Q: The target is a bacterial DUF4406 domain-containing protein, and the binder is a 64-residue minibinder meant to sit against it.
Target sequence: MSKPVVYIASPYTKGDVAMNTHFQCKTFDTLLTDGKVWPIAPLWSHFQHTVFPRPYADWIAYDQALLPLYDACLRLTAHLPQVGYTQTESSGADGEVETFKRLGKPVFYSVEELYRWVDSRNAG
Starting binder sequence: GRVTIRTKLIVPQGSTIEYEQFVNEDDDSEDAVLRRRISYSFLGFLRSIARAFGIRMFVTRTKQ

The two are predicted to dock like this:
């Protein structure tokens, strides 16, 4: 089986944006380094919005239109225990999870769960 | 003490973006130092973007 493309859904604006961004970048780097999946994260849309902002509804429509291209969702709490930071709540991430469920695509809540699924796909 | 850093970005068409960051500036513990490093790196990234693209950036620091 080819490597699945896995969308990382985690907080961005709610809570501490710097900790949330660092967590998402760290997760991306871990997944890329481990080499079991192709990670994708919504960081480009956030960067693009900073430079050329548009109504939030436009980003929802754009991000939602792209979700069918991905194989699975990794929904994470932004957790940086080294600095005592935890942020679970994210309406954006929760909305993305609902879309993956509607598409009949798997959602995982930990990297360990994701990797078990990847290993089972490769074995079968 | 504990400080909230609020950043407001105003793009040329008047749209605004607001971010929050939370640090403890007087705490010398390892976790507080790391948190400040991450927070200030992100703030530096925002300043670089604002400079490159003509975005007005306002930073407010409010103690707890």
How does the starting design sit on the target?

A: It uses one face of a helix, a neighbouring strand and a few residues near its first strand. On the helix, Arg35 forms a salt bridge with the target's Asp16, Ile38 rests on the target's Met19 and His22, Phe42 covers its Val17, Ala18 and Thr21, and Phe45 and Ile49 meet its Phe47. On the second strand, Tyr19, Gln21 and Phe22 line the stretch from the target's Tyr12 to Ala18, while Glu20 pairs backbone to backbone with its Val17. All of this is modelled: each verdict below is a prediction resting on a computed interface, not a measurement.

Q: Take V11L + D31A. Val11, on the first strand, lies against the target's Pro53, and Asp31, on the helix, against its Val83. Is this variant worse at binding the target than the parent sequence?

A: No, it is predicted to be better, by a large margin, and both replacements carry forward. Leu11 now covers the target's Thr50 as well as Pro53, while Ala31 only grazes Gln82 and Val83. The longer leucine probably buries more apolar surface, though the pair was tried together and neither replacement can be credited alone.

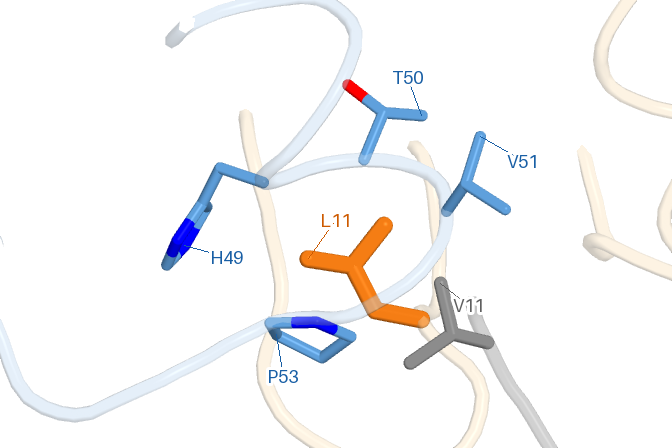
Close-up of V11L, old side chain gray and new one orange, with the target's His49, Thr50, Val51 and Pro53 in blue. These views use one predicted model apiece and draw its polar contacts as dashes; a bond that most other predictions lack is treated as absent in the text.

Q: Next, Y19M + Q21V on the second strand. Tyr19 rests on the target's Tyr12 and Val17, and Gln21 on its Asp16 and Ala18. Does this variant bind the target less well than the parent sequence?

A: Yes, much less well, according to the prediction, so the parent stays as it was. Met19 keeps Val17 but loses Tyr12; Val21 keeps Ala18 but loses Asp16. Glu20's backbone pairing with the target's Val17 goes too. A likely reason is that these greasy side chains lack the ring and the polar amide that suited a tyrosine and an acid.

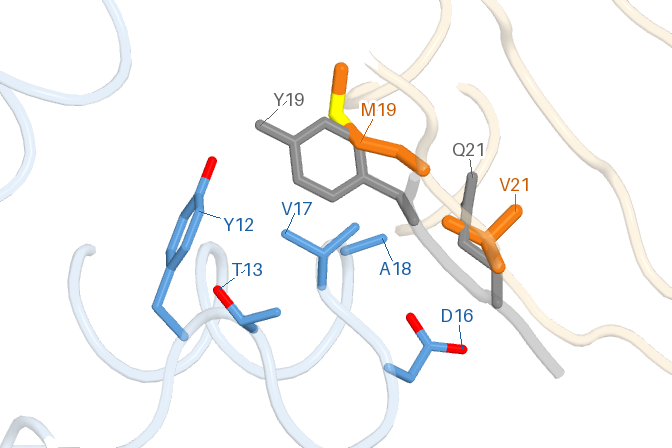
Close-up of Y19M and Q21V beside the target's Tyr12, Thr13, Asp16, Val17 and Ala18.

Q: Four helix replacements now: R35L + I38K + F42Y + F53G. Arg35 holds its salt bridge to the target's Asp16, Ile38 covers Met19 and His22, Phe42 covers Val17, Ala18 and Thr21, and Phe53 touches Phe47 and Val51. Is this a favourable change for binding the target?

A: Unfavourable, with a large predicted loss, and none of the four is kept. The model does not settle on a placement for the altered residues, so no new contacts can be read. Losing the charge at 35 while putting one among greasy neighbours at 38 is a plausible cause, but four changes at once leave the blame shared.

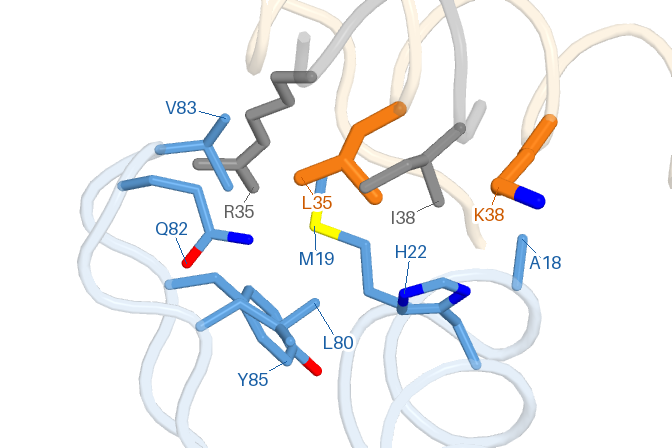
Close-up of R35L and I38K near the target's Ala18, Met19, His22, Leu80, Gln82, Val83 and Tyr85.

Q: What about L9Y + L11S + R35H + F42H? Leu9 just grazes the target's Thr50, Leu11 covers Thr50 and Pro53, Arg35 bridges to Asp16, and Phe42 lies over Val17, Ala18 and Thr21. Would you expect this to help the binder engage the target?

A: No, it is expected to hinder engagement severely, and the parent is unchanged. Tyr9 does gain a firm contact with Thr50, but Ser11 keeps only Pro53, His42 loses Val17, and His35 touches Met19 and Val83 without the salt bridge. The variant probably gives up too much apolar surface, though the four effects cannot be separated.

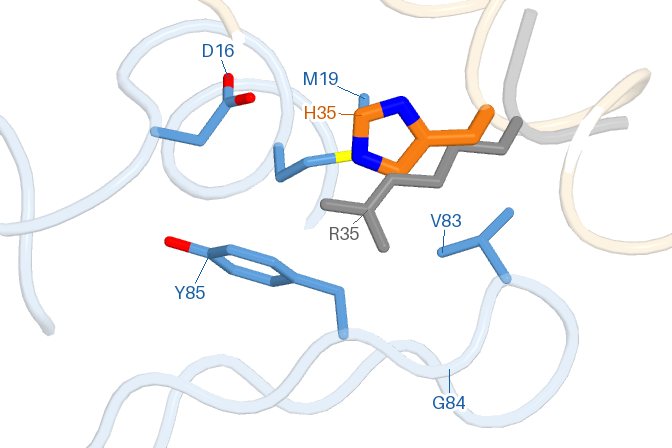
Close-up of R35H with the target's Asp16, Met19, Val83, Gly84 and Tyr85.

Q: What's the verdict on I38T + F42Y? Ile38 sits on the target's Met19 and His22, and Phe42 on its Val17, Ala18 and Thr21.

A: Unfavourable, with binding predicted to be far weaker; neither replacement is adopted. Yet Thr38 still reaches Met19 and His22, and Tyr42 keeps all its neighbours and adds a hydrogen bond to the target's Tyr12. The contact list therefore doesn't explain the drop. Threonine's smaller, more polar side chain may fill the space beside Met19 less well.

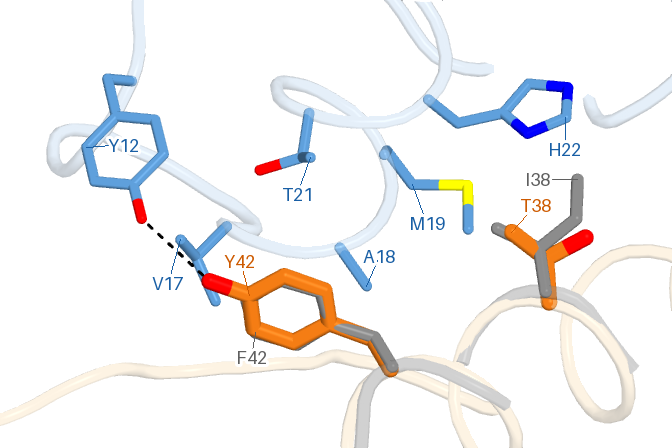
Close-up of I38T and F42Y with the target's Tyr12, Val17, Ala18, Met19, Thr21 and His22.

Q: Now R35S + S39M. Arg35 makes the salt bridge to the target's Asp16 and lies against Met19, Val83 and Tyr85; Ser39 only brushes Asp16, Ala18 and Met19. Is this variant worse at binding the target than the parent sequence?

A: Yes, it is predicted to be much worse, and the parent stands. Neither new side chain is placed reliably in the model, so their contacts are unknown. Serine at 35 is short and uncharged, which plausibly costs the attraction to Asp16, but Met39's share is unresolved.

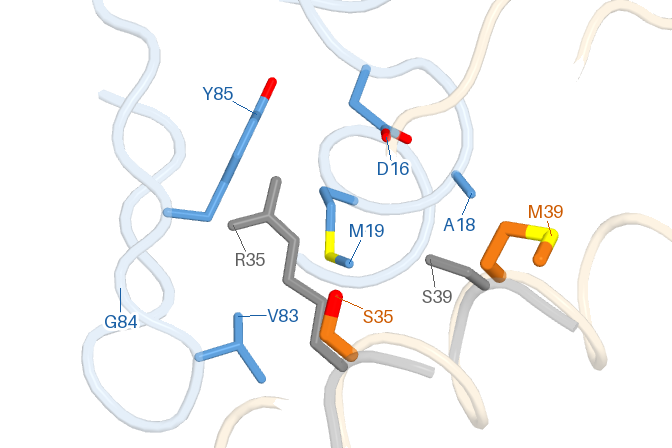
Close-up of R35S and S39M near the target's Asp16, Ala18, Met19, Val83, Gly84 and Tyr85.

Q: Consider F22L + S39L. Phe22, on the second strand, packs against the target's Asp16 and hydrogen-bonds to it through its own backbone, while Ser39 brushes Asp16, Ala18 and Met19. Does this variant bind the target less well than the parent sequence?

A: Yes, far less well by prediction, and both replacements are dropped. Leu22 has no lasting contact with the target, and Leu39 only skims Ala18 and Met19. Nearby, Tyr19 loses Tyr12, and Glu20's backbone pairing with Val17 disappears. Bulkier Leu39 may crowd the strand, but the loss of Phe22's ring is tangled up with it.

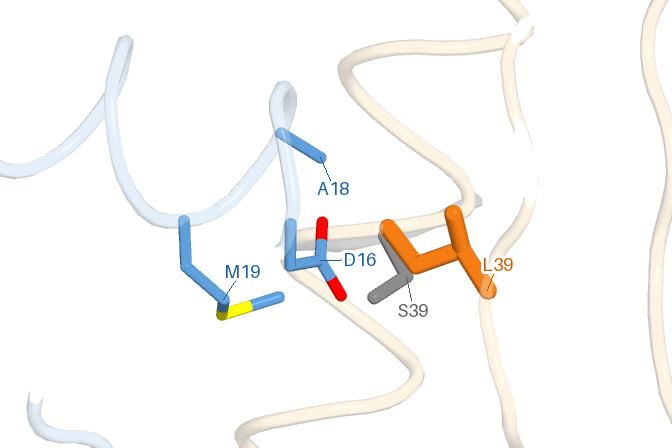
Close-up of S39L beside the target's Asp16, Ala18 and Met19.

Q: Is Y19H + F42W favourable for binding the target? Tyr19 touches the target's Tyr12 and Val17; Phe42 covers its Val17, Ala18 and Thr21.

A: Unfavourable: binding is predicted to weaken, though less drastically than in the preceding losses. The parent is kept. His19 holds Val17 but not Tyr12, and Trp42 holds Ala18 and Thr21 but not Val17. Both remain aromatic, so a ring alone seems insufficient; its size probably matters as well.

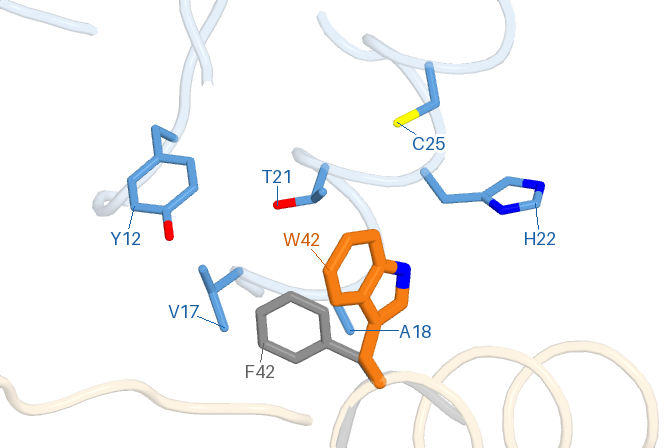
Close-up of F42W with the target's Tyr12, Val17, Ala18, Thr21, His22 and Cys25.

Q: Would you expect Y40D + I49L to help the binder engage the target? Tyr40 is on the helix without a steady contact to the target, and Ile49, further along, meets the target's Phe47.

A: Yes, it should help: the prediction is a plain improvement, and both replacements join the parent sequence. Asp40 still has no steady contact with the target, and Leu49 meets the same Phe47. The contacts hardly account for the gain. Leucine's different shape may suit Phe47 better, but Asp40 could equally be responsible.

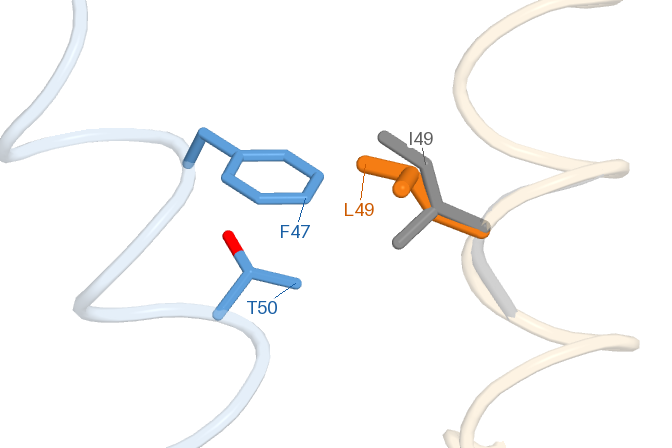
Close-up of I49L with the target's Phe47 and Thr50.

Q: What's the verdict on P12L + R35K + F42Y + F53Y? Pro12, in a loop, grazes the target's Thr50. Arg35 has its salt bridge to Asp16 and a side-chain hydrogen bond to the backbone of Val83, Phe42 covers Val17, Ala18 and Thr21, and Phe53 rests on Val51.

A: Favourable: binding is predicted to improve plainly, and all four replacements are carried forward. Leu12 packs against Pro53, Tyr42 keeps its neighbours and adds a hydrogen bond to the target's Tyr12, and Tyr53 stays on Val51. Lys35 still covers Met19 and Val83, but the salt bridge is no longer seen. The gain may come from the added greasy contact at 12 and the polar one at 42; no single replacement is isolated.

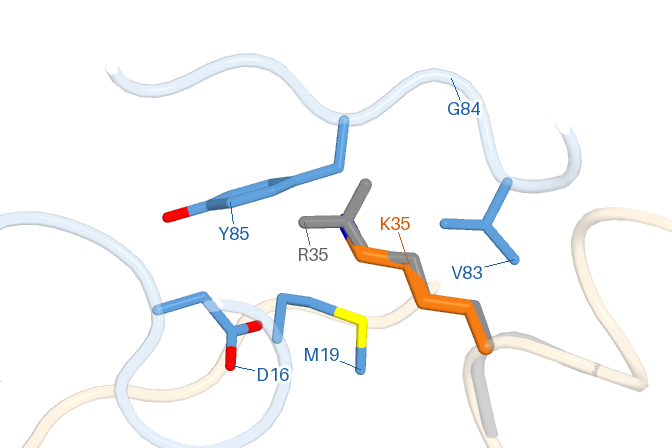
Close-up of R35K with the target's Asp16, Met19, Val83, Gly84 and Tyr85.

Q: With that parent, take Y19F + S39R. Tyr19 lies on the target's Tyr12 and Val17, and Ser39 brushes Asp16, Ala18 and Met19. Is this variant worse at binding the target than the parent sequence?

A: Yes, much worse in the prediction, so neither is kept. Arg39 does form a salt bridge with Asp16, and Gln21 gains a hydrogen bond to it. But Phe19 loses Tyr12, Gln21 no longer packs on Ala18, and Glu20's backbone pairing with Val17 is gone. The large arginine may disturb the neighbouring strand by more than its new charge pair repays.

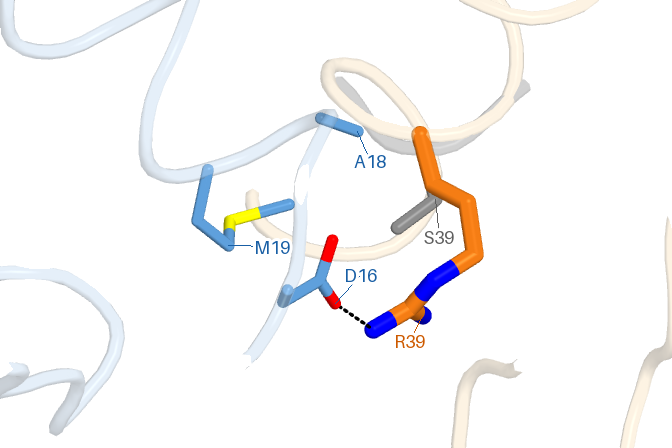
Close-up of S39R with the target's Asp16, Ala18 and Met19.

Q: Now L11G + A31D + S39D + F45Y. Leu11 covers the target's Thr50 and Pro53, Ala31 grazes Gln82 and Val83, Ser39 brushes Asp16, Ala18 and Met19, and Phe45 rests on Phe47. Does this variant bind the target less well than the parent sequence?

A: Yes, far less well, as modelled, and the parent is unchanged. Gly11 scarcely reaches Pro53, Asp31 touches Gln82, and Tyr45 stays on Phe47. Asp39 ends up near the target's Asp16, where two negative charges would be expected to repel. That is one likely cause among four simultaneous changes.

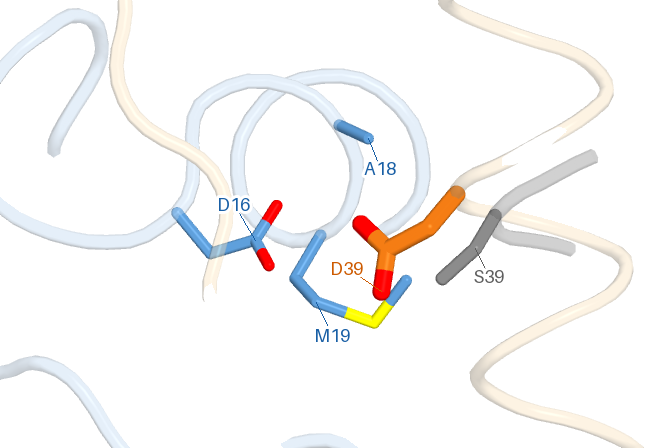
Close-up of S39D near the target's Asp16, Ala18 and Met19.

Q: Is I17N + S39M a favourable change for binding the target? Ile17, on the second strand, packs on the target's His49, and Ser39 brushes Asp16, Ala18 and Met19.

A: Unfavourable, with a large predicted loss; both are discarded. Asn17 merely grazes His49 and Thr50, and Met39 skims Ala18 and Met19. Tyr19 also loses Tyr12, and Glu20 its backbone pairing with Val17. Polar asparagine probably makes a poor substitute for isoleucine's greasy contact, though Met39 may contribute.

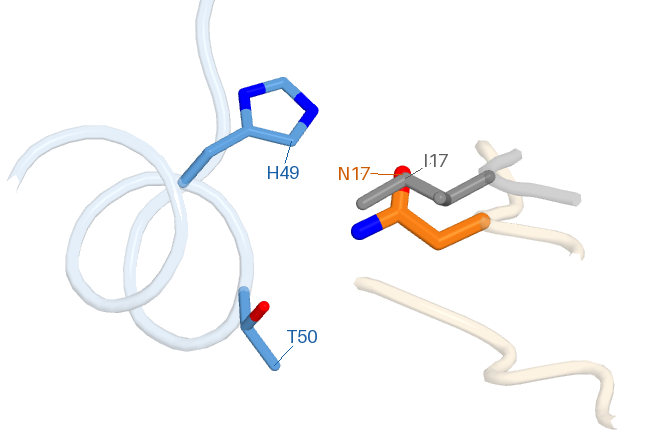
Close-up of I17N with the target's His49 and Thr50.

Q: Would you expect L12N + S39V to help the binder engage the target? Leu12 packs on the target's Pro53, and Ser39 brushes Asp16, Ala18 and Met19.

A: No, it is expected to hinder engagement strongly, and the parent remains. Asn12 gives up Pro53 for a glancing touch on Val51, whereas Val39 brushes the same three residues as serine did. Polar asparagine likely suits the proline poorly, but the contacts don't show whether Val39 also does harm.

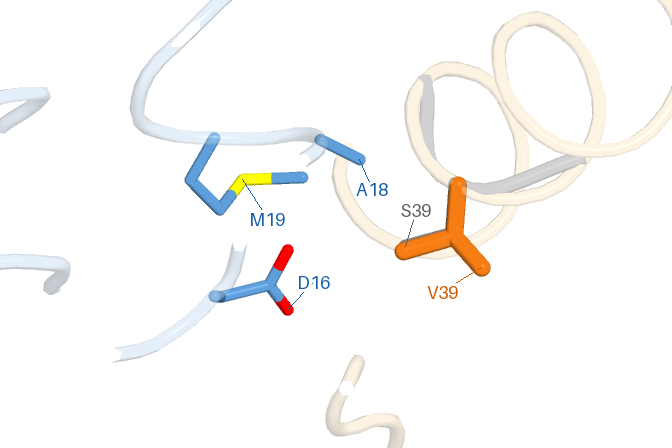
Close-up of S39V with the target's Asp16, Ala18 and Met19.

Q: What's the verdict on Q21R + L34N? Gln21 lies on the target's Asp16 and Ala18, and Leu34, on the helix, on its Val83.

A: Unfavourable, with much weaker binding predicted; neither is adopted. Arg21 touches Asp16, Val17 and Ala18, yet no salt bridge appears. Asn34 only grazes Val83, and Ile17 loses His49. Swapping a greasy side chain for a polar one against Val83 is a likely cost, with Arg21's part uncertain.

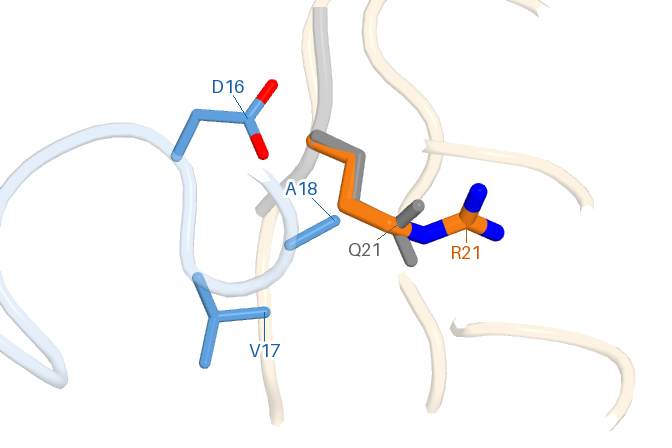
Close-up of Q21R with the target's Asp16, Val17 and Ala18.

Q: Next, K35R + Y42W + F45V + I55H. Lys35 covers the target's Met19 and Val83, Tyr42 hydrogen-bonds to Tyr12 and covers Val17, Ala18 and Thr21, Phe45 rests on Phe47, and Ile55, in a loop, on Thr50. Is this variant worse at binding the target than the parent sequence?

A: Yes, it is predicted to be plainly worse, and the parent stays. Arg35 regains the salt bridge to Asp16, and His55 hydrogen-bonds to the backbone of Thr50. Against that, Trp42 lacks the bond to Tyr12, and Val45 has no steady contact. Losing the ring that faced Phe47 is a plausible reason, though not an isolated one.

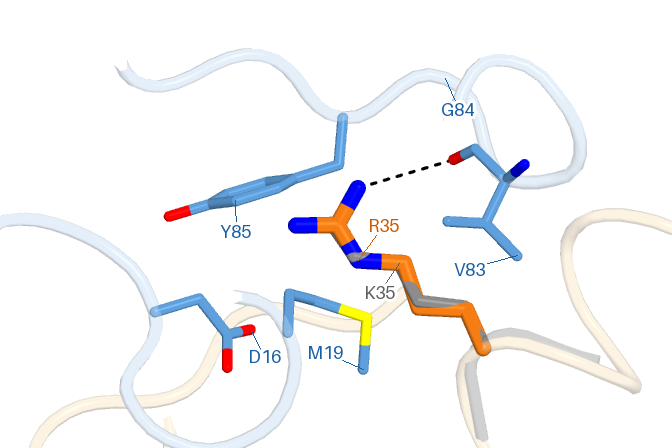
Close-up of K35R with the target's Asp16, Met19, Val83, Gly84 and Tyr85.

Q: Take Q21K + I55M. Gln21 packs on the target's Asp16 and Ala18, and Ile55 on its Thr50. Does this variant bind the target less well than the parent sequence?

A: Yes, much less well by prediction, and both are left out. Lys21 finds no steady partner despite the nearby acid, and Met55 only grazes Thr50. Tyr19 shifts onto Asp16 and Ala18, giving up Tyr12. Lysine's long, flexible chain may simply not settle where glutamine did.

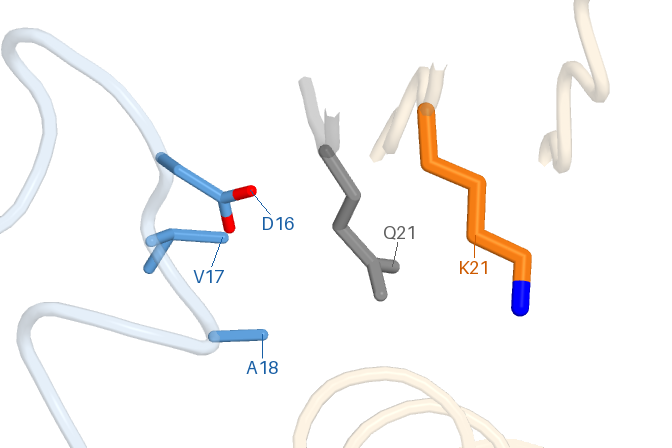
Close-up of Q21K with the target's Asp16, Val17 and Ala18.

Q: Is L11E + K35E + I38L + L49S favourable for binding the target? Leu11 covers the target's Thr50 and Pro53, Lys35 its Met19 and Val83, Ile38 its Met19 and His22, and Leu49 its Phe47 and Thr50.

A: Unfavourable, with a large predicted loss, so the parent is retained. Glu11 keeps only Pro53, Glu35 only Val83, and Leu38 both its neighbours. Ser49 trades Phe47 for hydrogen bonds to Thr50. Reversing the charge at 35, in the neighbourhood of the target's Asp16, is a likely fault, but the other replacements could share it.

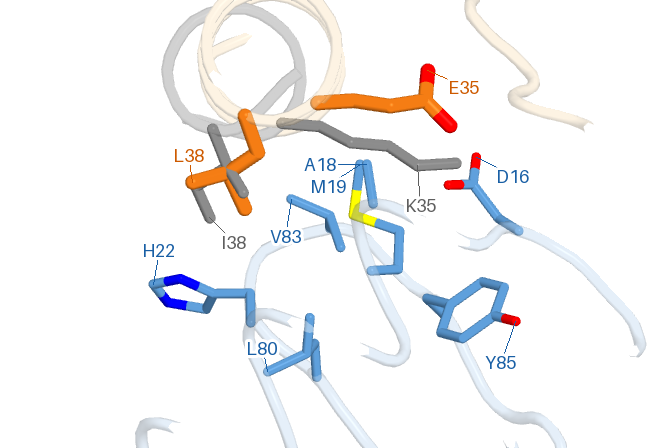
Close-up of K35E and I38L with the target's Asp16, Ala18, Met19, His22, Leu80, Val83 and Tyr85.

Q: And L12R + L34F + I38V + S39H? Leu12 packs on the target's Pro53, Leu34 on Val83, Ile38 on Met19 and His22, and Ser39 brushes Asp16, Ala18 and Met19. Would you expect this to help the binder engage the target?

A: No, it is predicted to hinder engagement, by a plain rather than large margin, and the parent is unchanged. Arg12 stays on Pro53, Val38 adds Ala18, and His39 hydrogen-bonds to Asp16. But Phe34 leaves Val83 for His22, Ile17 loses His49, and Gln21 loses Asp16. Bulkier side chains at 34 and 39 may displace their neighbours; the gained contacts do not explain the result.

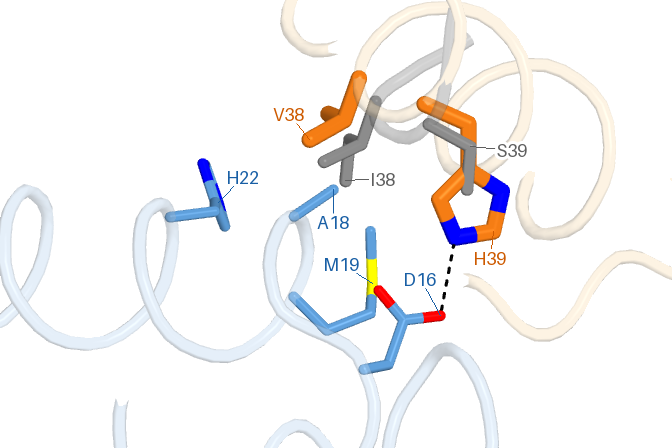
Close-up of I38V and S39H with the target's Asp16, Ala18, Met19 and His22.

Q: Which sequence is the overall best, and how does it differ from the start?

A: It is the parent formed by P12L + R35K + F42Y + F53Y on top of V11L + D31A and Y40D + I49L, and it is predicted to bind far better than the starting design.
Final binder sequence: GRVTIRTKLILLQGSTIEYEQFVNEDDDSEAAVLKRRISDSYLGFLRSLARAYGIRMFVTRTKQ

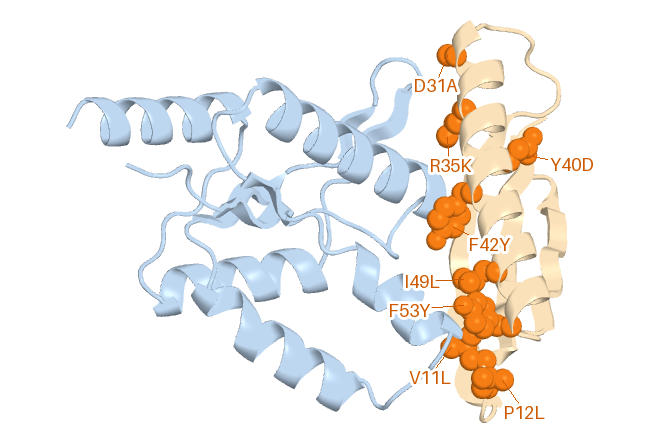
The whole final complex, target pale blue and binder pale orange, with the side chains that differ from the start as orange spheres.

Q: What, then, does this target want from a binder?

A: The predictions favor greasy side chains around the target's Thr50 and Pro53: leucine at 11 and 12, and isoleucine at 17 and 55. Polar or charged replacements at 11, 12 and 17 all came in losing variants. Leucine at 34, against Val83, and at 49, against Phe47 and Thr50, also looks worth keeping, as does Phe45 on Phe47.

In the middle of the helix, isoleucine at 38 outlasted lysine, threonine, leucine and valine, always in mixed company. Position 42 favors an aromatic side chain, with tyrosine in the best design and histidine and tryptophan only in losing ones. Position 35 favors a positive charge near the target's Asp16: lysine is in the best design, arginine served earlier, and neutral or acidic replacements accompanied large losses.

On the second strand, keep Tyr19 over the target's Tyr12 and Val17, Gln21 beside Asp16 and Ala18, and Phe22 next to Asp16. Leave Ser39 small: every larger or charged replacement there sat in a losing variant, even those that gained a bond to Asp16. Since partners always changed too, that remains a strong hint rather than proof. Above all, avoid buying one new polar contact at the expense of the packing around it.